Engineer: The target is the archaeal hydrogenase maturation factor HypA: MHEWALAEAVIRAVQEKTEKDVWRRVKSIYVEVGELQQIDLDTFTDALNTIGNSIGDIKFVVRVKRAKFKCRRCGYSWSMKEVDLDEEIQEIVHFVPEALYSFFKCPECGSRDYNLMEGRGVWVKKIVLKK

The starting minibinder is: NNSAFRRELRRLFIELGEASERSKRQLLREFKVLAEEGRDELRIVVAPGPDGNEDEILIYEEFGPNFYRALIRLLRRIIREDRERRAQ

Computed backbone of the complex, before any changes:
């Protein structure tokens, strides 16, 4: 359900931001899903392609973007492999990835002053047009 | 600007653990009101891509009831953990 609504939103977004003569020429759309969104990629991809086929034989290519963090105090970089979340925090992060700052510290120096560099959001990376 | 918004959220969540329990409970009351008033909607932002050559469309949830409910769960968790630490 959530993945289907998200797929509809993605397609609406592309349509609203693409001029009519360009939209008619769209062949494929590359979508990048941040790891922190915790989206069921199979369900999301199926929804995108189902809707895309109904409106213009548009193919969607979906890839995951892994989360990357970088400490501002010590410069250490890490991934979700070094982040251990319980089920309650996972649910919060699903809606508000920035909540990680309240629960997780830099594994190297213990600072909460770090940046979420990558892994949040759903992004349309590339639109390929027909000739 | 989405980056300004993200900087404010980062500051909030870093500092939230330092706020008094009274302040956290006041925020909890405010978030409960906000959770009842809105609708969940996805916001669409077009931004230059990190690679520079094509526009990227960022899609994220707007500040609707689910966002505020998540903040309520966050605050309750932090308050609970703070109390447990003091009881030890």
């Amino acid at each position: 359900m959530h993945e289907w609504a998200l797929a509809e939103a993605v397609i609406r977004a592309v349509q609203e931001k693409t001029e009519k003569d360009v939209w008619r020429r769209v062949k494929s759309i590359y979508v990048e899903v941040g790891e922190l969104q915790q989206i069921d990629l199979d369900t999301f991809t199926d929804a995108l392609n189902t809707i895309g086929n109904s409106i213009g034989d548009i193919k969607f290519v979906v890839r995951v973007k892994r989360a990357k963090f970088k400490c501002r105090r010590c410069g250490y970089s890490w991934s979700m492999k070094e982040v251990d979340l319980d089920e309650e925090i996972q649910e919060i992060v699903h809606f508000v990835p920035e909540a990680l700052y309240s629960f997780f510290k830099c594994p190297e120096c213990g600072s909460r002053d770090y940046n979420l560099m990558e892994g949040r959001g759903v992004w349309v990376k590339k639109i390929v047009l027909k000739k | 600007n989405n980056s300004a918004f993200r900087r404010e959220l980062r500051r909030l969540f870093i500092e939230l653990g330092e706020a008094s329990e009274r302040s956290k409970r006041q925020l909890l009351r405010e978030f409960k009101v906000l959770a009842e008033e809105g609708r969940d909607e996805l916001r669409i932002v077009v931004a230059p891509g990190p690679d520079g050559n094509e526009d990227e469309i960022l899609i994220y949830e707007e500040f609707g009831p689910n966002f505020y409910r998540a903040l309520i769960r966050l605050l309750r968790r932090i308050i609970r953990e703070d109390r447990e630490r003091r009881a030890q």

Analyst: Every structure and outcome here is a computer prediction, untested by experiment.

Engineer: Each step edits the template, the best design so far. Binder loop residue E56 lies against target W123 and forms a salt bridge with K125. Judge the E56Y variant: does predicted binding drop?

Analyst: Yes, it drops, and no reliable pose emerges. Tyrosine cannot supply the negative charge that pairs with the target's lysine, which may be why.

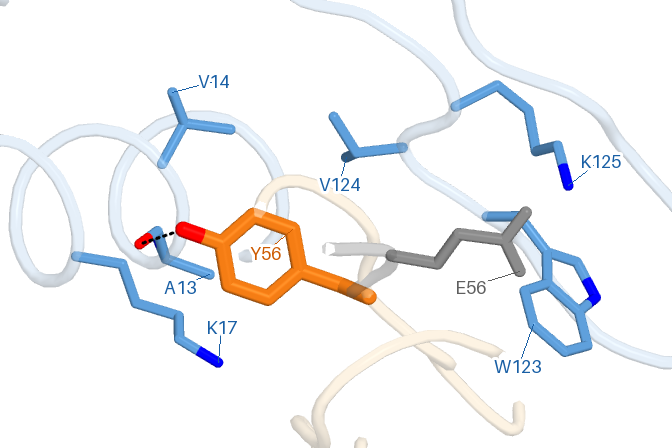
E56Y near target W123 and K125, with the old side chain gray, the new one orange and target residues blue. Dashes in these pictures mark polar contacts in a single prediction; the text counts only contacts that most of the models share.

Engineer: Which direction does predicted binding move with P50D+L58V+R73E? Binder P50 grazes target K125, L58 on strand 2 rests on G121 and W123, and R73 on helix 3 touches I92 and pairs with E91.

Analyst: Sharply downward, with no trustworthy placement. A glutamate facing target E91 could turn attraction into repulsion, but the three edits cannot be separated.

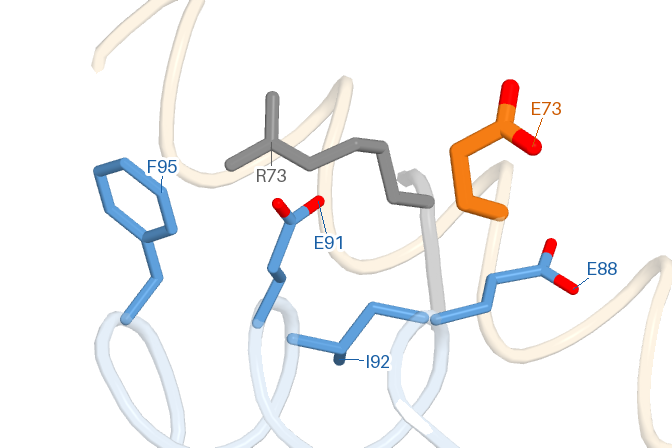
R73E near target E88, E91, I92 and F95.

Engineer: Is the target predicted to be bound less tightly after E54F+I59V+R80Y? Binder E54 has no lasting contact, and R80 pairs with target E88. Binder I59 sits against target L6, A9 and V10, its backbone hydrogen-bonded to V122.

Analyst: Yes, much less tightly in the prediction, and the pose is uncertain. Shortening a side chain in a hydrophobic patch and removing a salt bridge could both contribute.

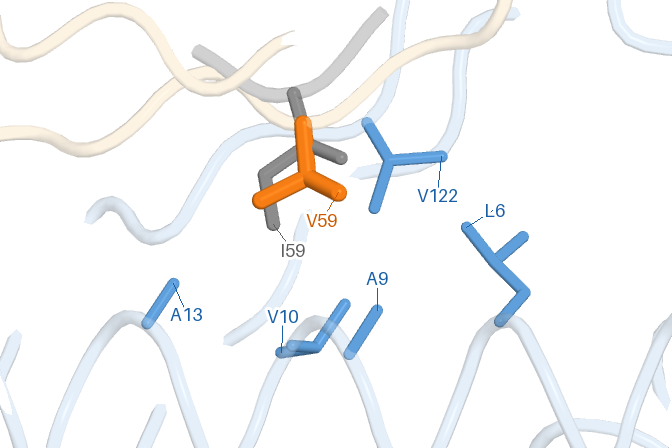
I59V near target L6, A9, V10 and V122.

Engineer: What happens when the binder carries R10H+R77Y? Its R10, on helix 1, touches target Y101, pairs with D113 and hydrogen-bonds to the Y114 backbone. Its R77 pairs with target D86 and E88 and touches I89 and F103.

Analyst: Predicted binding deteriorates, without a dependable pose. Both replacements are largely uncharged, so lost salt bridges are a plausible cause.

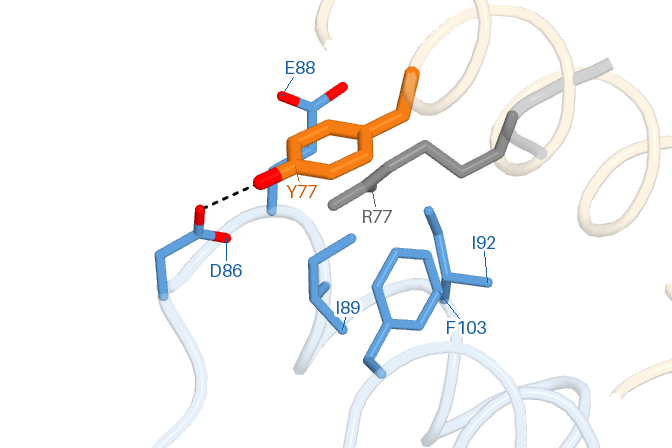
R77Y near target D86, E88, I89 and F103.

Engineer: Does L58I, at the contact with target G121 and W123, reduce the binder's predicted affinity?

Analyst: Yes, it reduces it, and the complex is no longer placed with confidence. Isoleucine has leucine's size and hydrophobicity, so shape may matter, but the contacts offer no explanation.

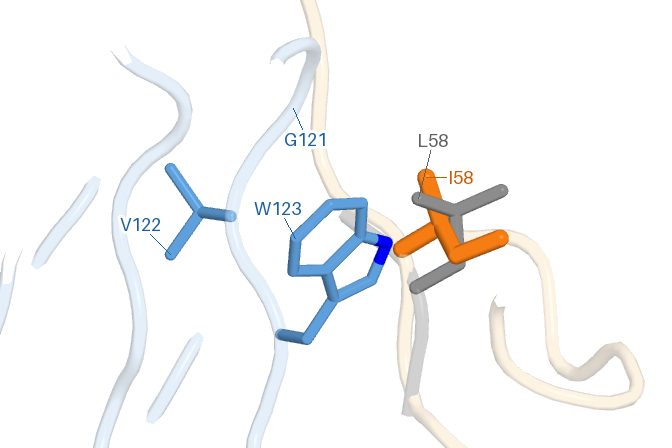
L58I near target G121, V122 and W123.

Engineer: On binder helix 3, R73 pairs with target E91, L74 touches I92 and F103, and I78 also touches F103. Judge R73K+L74Q+I78D: does predicted binding drop?

Analyst: Yes, steeply, and no clear pose results. Lysine keeps the charge, so I suspect the two polar replacements facing a hydrophobic surface, though neither is tested alone.

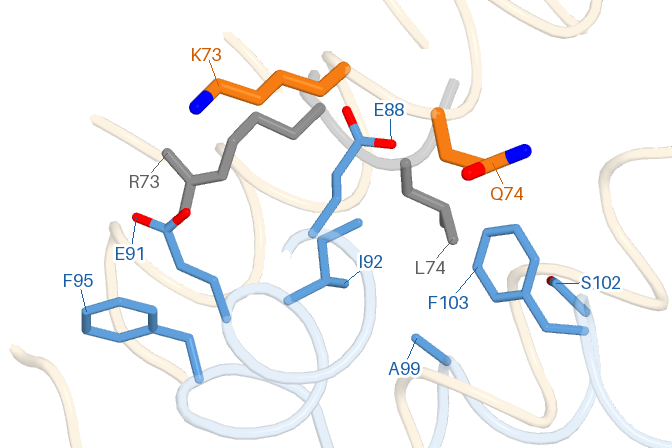
L74Q and R73K, laid onto the template's pose, near target E91, I92 and F103.

Engineer: Binder N66 leans on target F95, and R80 forms its salt bridge with target E88. Which direction does predicted binding move with N66Q+R80L?

Analyst: Downward, with the placement unresolved. Leucine gives up the charge pair and glutamine lengthens the side chain beside F95; either might cost something. The starting design is still the template.

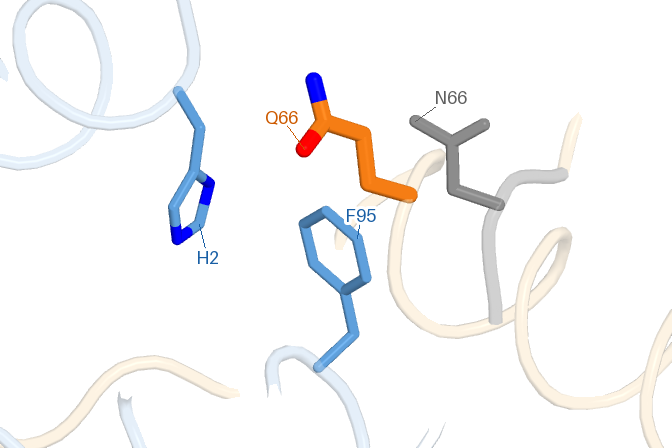
N66Q near target H2 and F95.

Engineer: Binder F13, on helix 1, lies against target V96, E98 and A99, with a backbone hydrogen bond to S102. Binder Y60, on strand 2, has no regular partner. Is the target expected to be bound less tightly after F13M+Y60D?

Analyst: No, far more tightly by prediction, and this becomes the template. M13 trades target V96 for Y101 and keeps the rest, while D60 forms a salt bridge with target R120. Binder R6 also gains a salt bridge to target E98, and binder R10 a hydrogen bond to target N115. Flexible methionine may fit better, and aspartate complements the arginine, but the credit belongs to the pair.

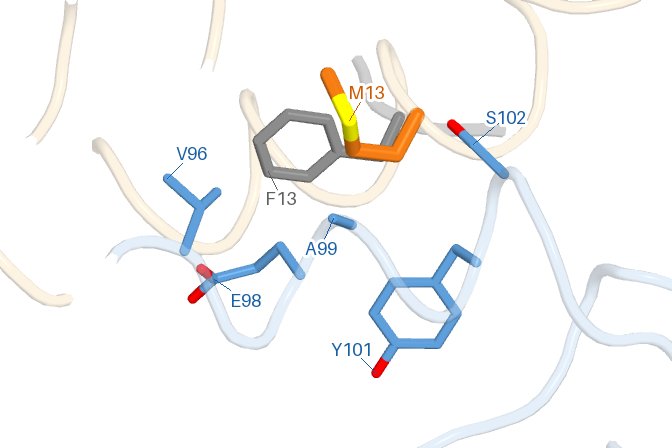
F13M near target V96, E98, A99, Y101 and S102.

Engineer: What happens with M13F+R22E+D60Y? That undoes both edits, at target Y101 and R120, and changes binder R22, which has no stable contact on helix 2.

Analyst: Predicted binding deteriorates badly, and the pose becomes unreliable. That fits the value of the previous pair, although R22E could add its own penalty.

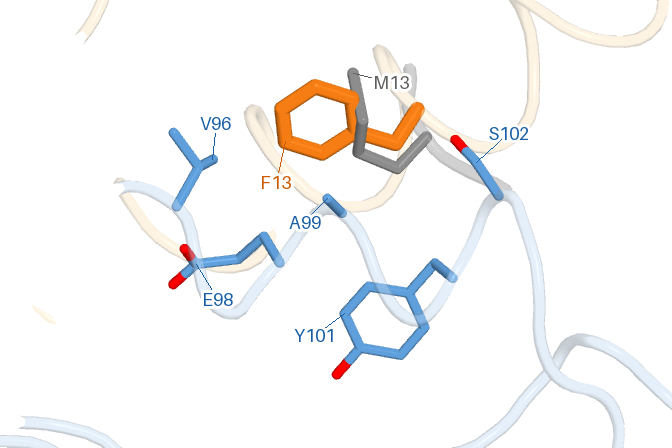
M13F near target V96, E98, A99, Y101 and S102.

Engineer: Binder F31, also on helix 2, makes no consistent target contact. Does F31Y reduce predicted affinity?

Analyst: Yes, greatly, leaving no convincing pose. The template's contacts don't explain it. The added hydroxyl may be unwelcome in hydrophobic surroundings.

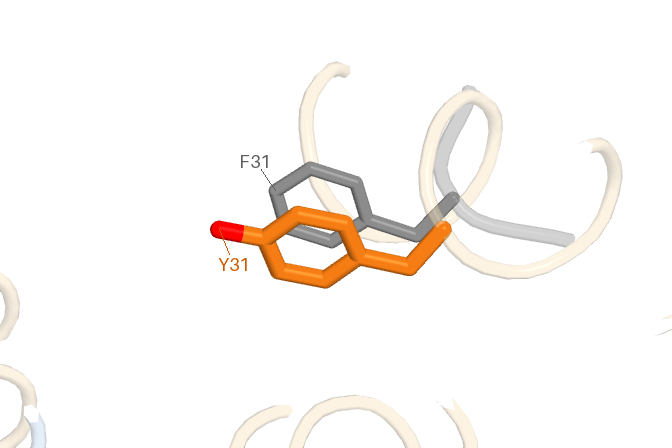
F31Y, laid onto the template's pose, with no target residue close enough to draw.

Engineer: Binder N66 and F67 touch target F95 and V96, respectively. Judge N66Y+F67Y: does predicted binding drop?

Analyst: Yes, heavily, and the binder finds no settled position. Extra bulk at 66 or a polar hydroxyl at 67 might disturb this hydrophobic contact.

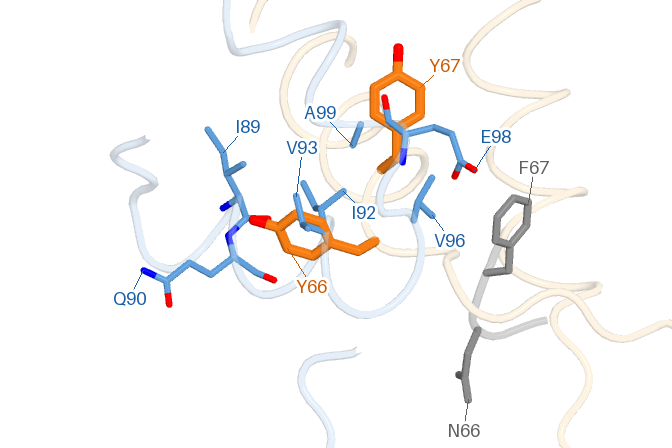
F67Y and N66Y, laid onto the template's pose, near target I92, V93 and V96.

Engineer: In this template, binder L58 rests on target W123. Which direction does predicted binding move with L58F?

Analyst: Downward. F58 touches both target G121 and W123, so more contact need not mean a better design. The ring may be too bulky there, though the contacts don't establish that.

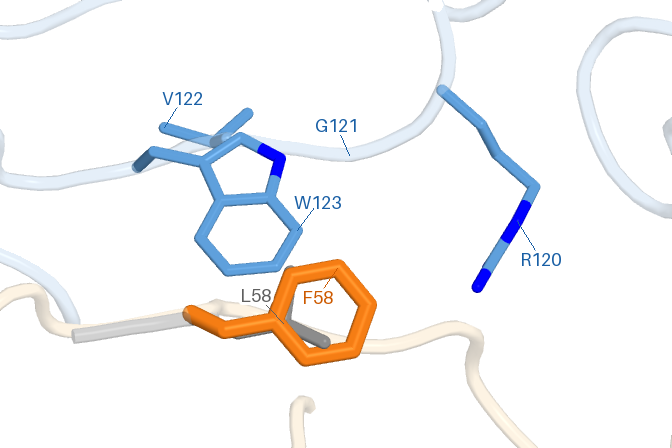
L58F near target R120, G121 and W123.

Engineer: Binder V46, on strand 1, touches target A13. Binder I57, on strand 2, touches target A13, K17 and V124, and pairs backbones with V124. Is the target predicted to be bound less tightly after V46W+I57M?

Analyst: Yes, less tightly, as modelled. W46 meets target K17 instead of A13, while M57 loses K17 but keeps its other contacts. Binder R10 loses its hydrogen bond to target N115, and binder R73 its salt bridge to target E91. Crowding may nudge the whole interface.

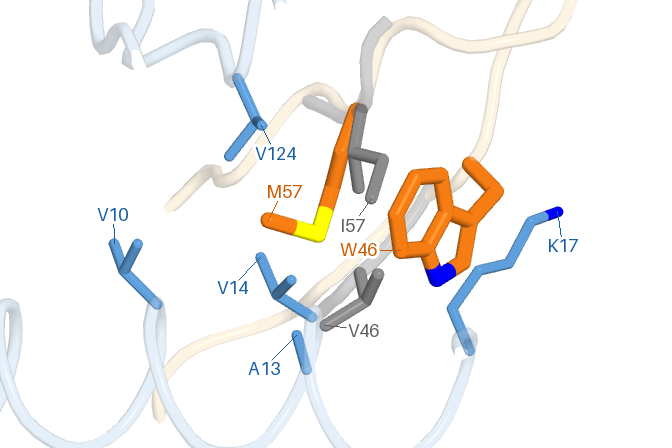
I57M and V46W near target A13, K17 and V124.

Engineer: What happens with I57V alone, at that same contact with target A13, K17 and V124?

Analyst: Predicted binding deteriorates. V57 only brushes target A13, V122, W123 and V124, and the backbone hydrogen bond is gone. In this pose, valine seems too short to hold the strand snugly.

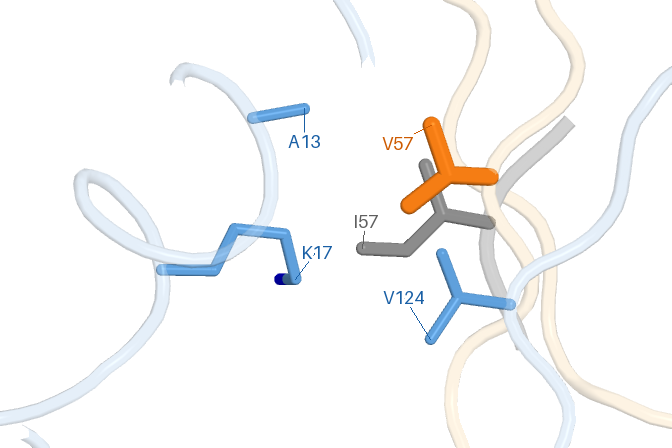
I57V near target A13, K17 and V124.

Engineer: Binder R6 forms a salt bridge with target E98, but also lies against the like-charged R120. Does R6Q reduce predicted affinity?

Analyst: Yes, severely, and no pose is credible. The attraction to E98 apparently outweighs any repulsion from R120.

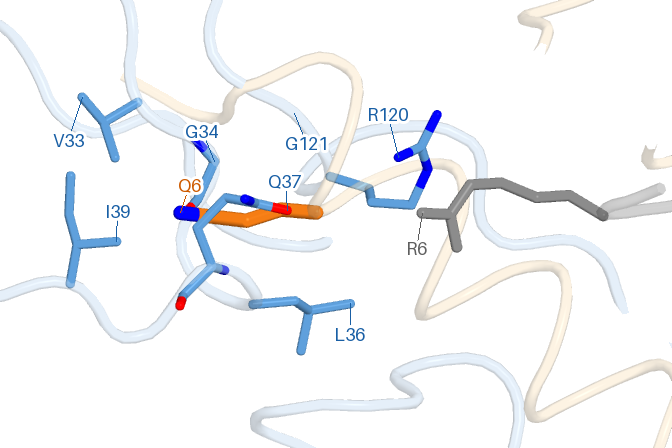
R6Q, laid onto the template's pose, near target Q37, R120 and G121.

Engineer: Binder G38, on helix 2, has no persistent target contact. Judge G38Y: does predicted binding drop?

Analyst: No, it climbs, giving a new template. Y38 has no persistent contact either, but the pose shifts. Binder R10 gains a hydrogen bond to target Y101, L16 reaches target S102, and G17 makes a backbone hydrogen bond to target R112. Binder N66 and A70 leave target F95, and binder R6 stops resting on target R120. The benefit looks indirect, perhaps through the binder's own shape.

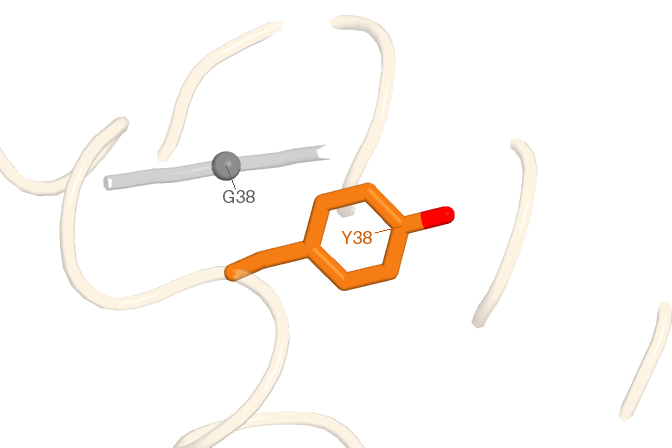
G38Y, with no target residue close enough to draw.

Engineer: Binder I57 still touches target A13, K17 and V124, and L58 touches G121 and W123. Which direction does predicted binding move with I57V+L58V?

Analyst: Nowhere; it stays about flat, so the template stands. V57 loses target A13 but this time keeps the backbone bond to V124. V58 retains only W123, and binder E61 loses target L6. The shifted pose or the neighboring valine may make a shorter residue 57 tolerable.

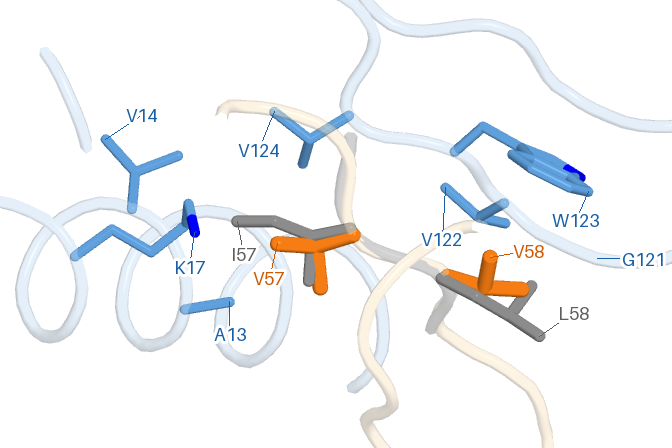
I57V and L58V near target K17, W123 and V124.

Engineer: Binder E56 touches target K125 and forms a salt bridge with it. Is the target expected to be bound less tightly after E56D?

Analyst: No, about equally tightly in the prediction, and the template is unchanged. D56 keeps the salt bridge and also touches target W123. Set beside E56Y, this suggests that charge matters more than length.

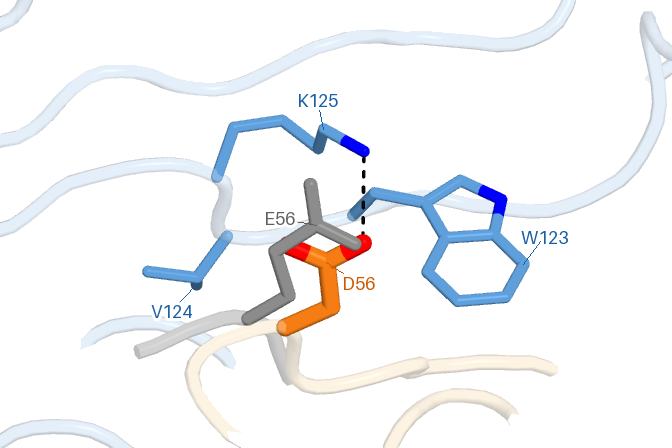
E56D near target W123, V124 and K125.

Engineer: What happens with L42Q+L58V+D60T? Binder L42, on strand 1, touches target F95, and L58 touches G121 and W123. Binder D60 hydrogen-bonds to target Q37 and pairs with R120.

Analyst: Predicted binding improves, and all three edits are kept. Q42 stays on target F95, V58 keeps W123, and T60 rests on R120 without D60's polar bonds. Binder E61 gains target H94 and F95, and I14 gains D113. Meanwhile, binder R10, L16 and F67 lose target N115, S102 and V96, respectively. A small resettling may explain the gain, but no edit is isolated.

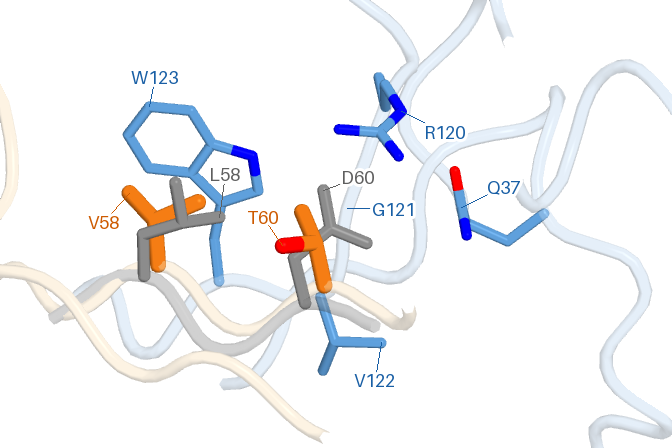
L58V and D60T near target Q37, R120 and W123.

Engineer: Which design is best overall?

Analyst: That one, carrying F13M+G38Y+L42Q+L58V+D60T. It has a confident modelled interface and is predicted to bind far better than the start: NNSAFRRELRRLMIELGEASERSKRQLLREFKVLAEEYRDEQRIVVAPGPDGNEDEIVITEEFGPNFYRALIRLLRRIIREDRERRAQ

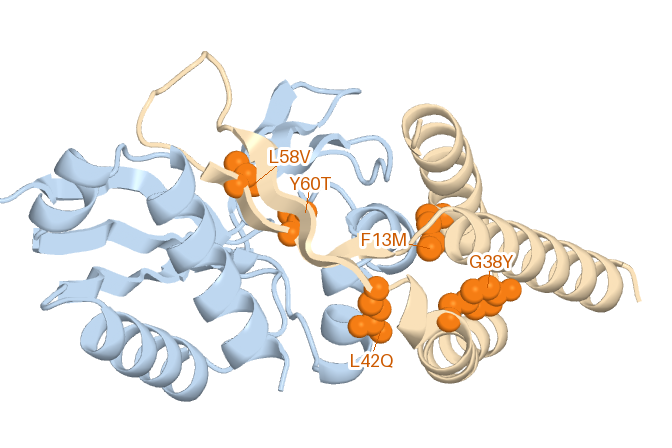
The final complex, with the target pale blue, the binder pale orange and side chains that differ from the start as orange spheres.

Engineer: What does this target want from a binder?

Analyst: The predictions favor a strand that pairs with target V122 and V124, with hydrophobic residues at binder 57 and 59 covering target A9, V10, A13 and V14. Beside target W123, binder 58 can be leucine or, in the later pose, valine. Binder 56 should be acidic to meet target K125.

On helix 1, they favor arginines at 6 and 10 for target E98 and D113, and methionine at 13 against target E98 and A99. Target R120 finds an acidic partner in binder E62, and position 60 need not be charged.

The target's hydrophobic patch of I89, I92, F95 and F103 is covered in the final pose largely by binder helix 2, through L27, L28 and F31. Helix 3 retains only L71 on target V96, so its early salt bridges appear specific to the earlier pose. Tyrosine at binder 38 seems to help indirectly.

The predictions argue against removing the charge at binder 6 or 56, adding a hydroxyl at 31, and placing isoleucine or phenylalanine at 58. Polar replacements at 74 and 78 and extra bulk at 46, 66 and 67 also look unfavorable, though only as parts of combined edits.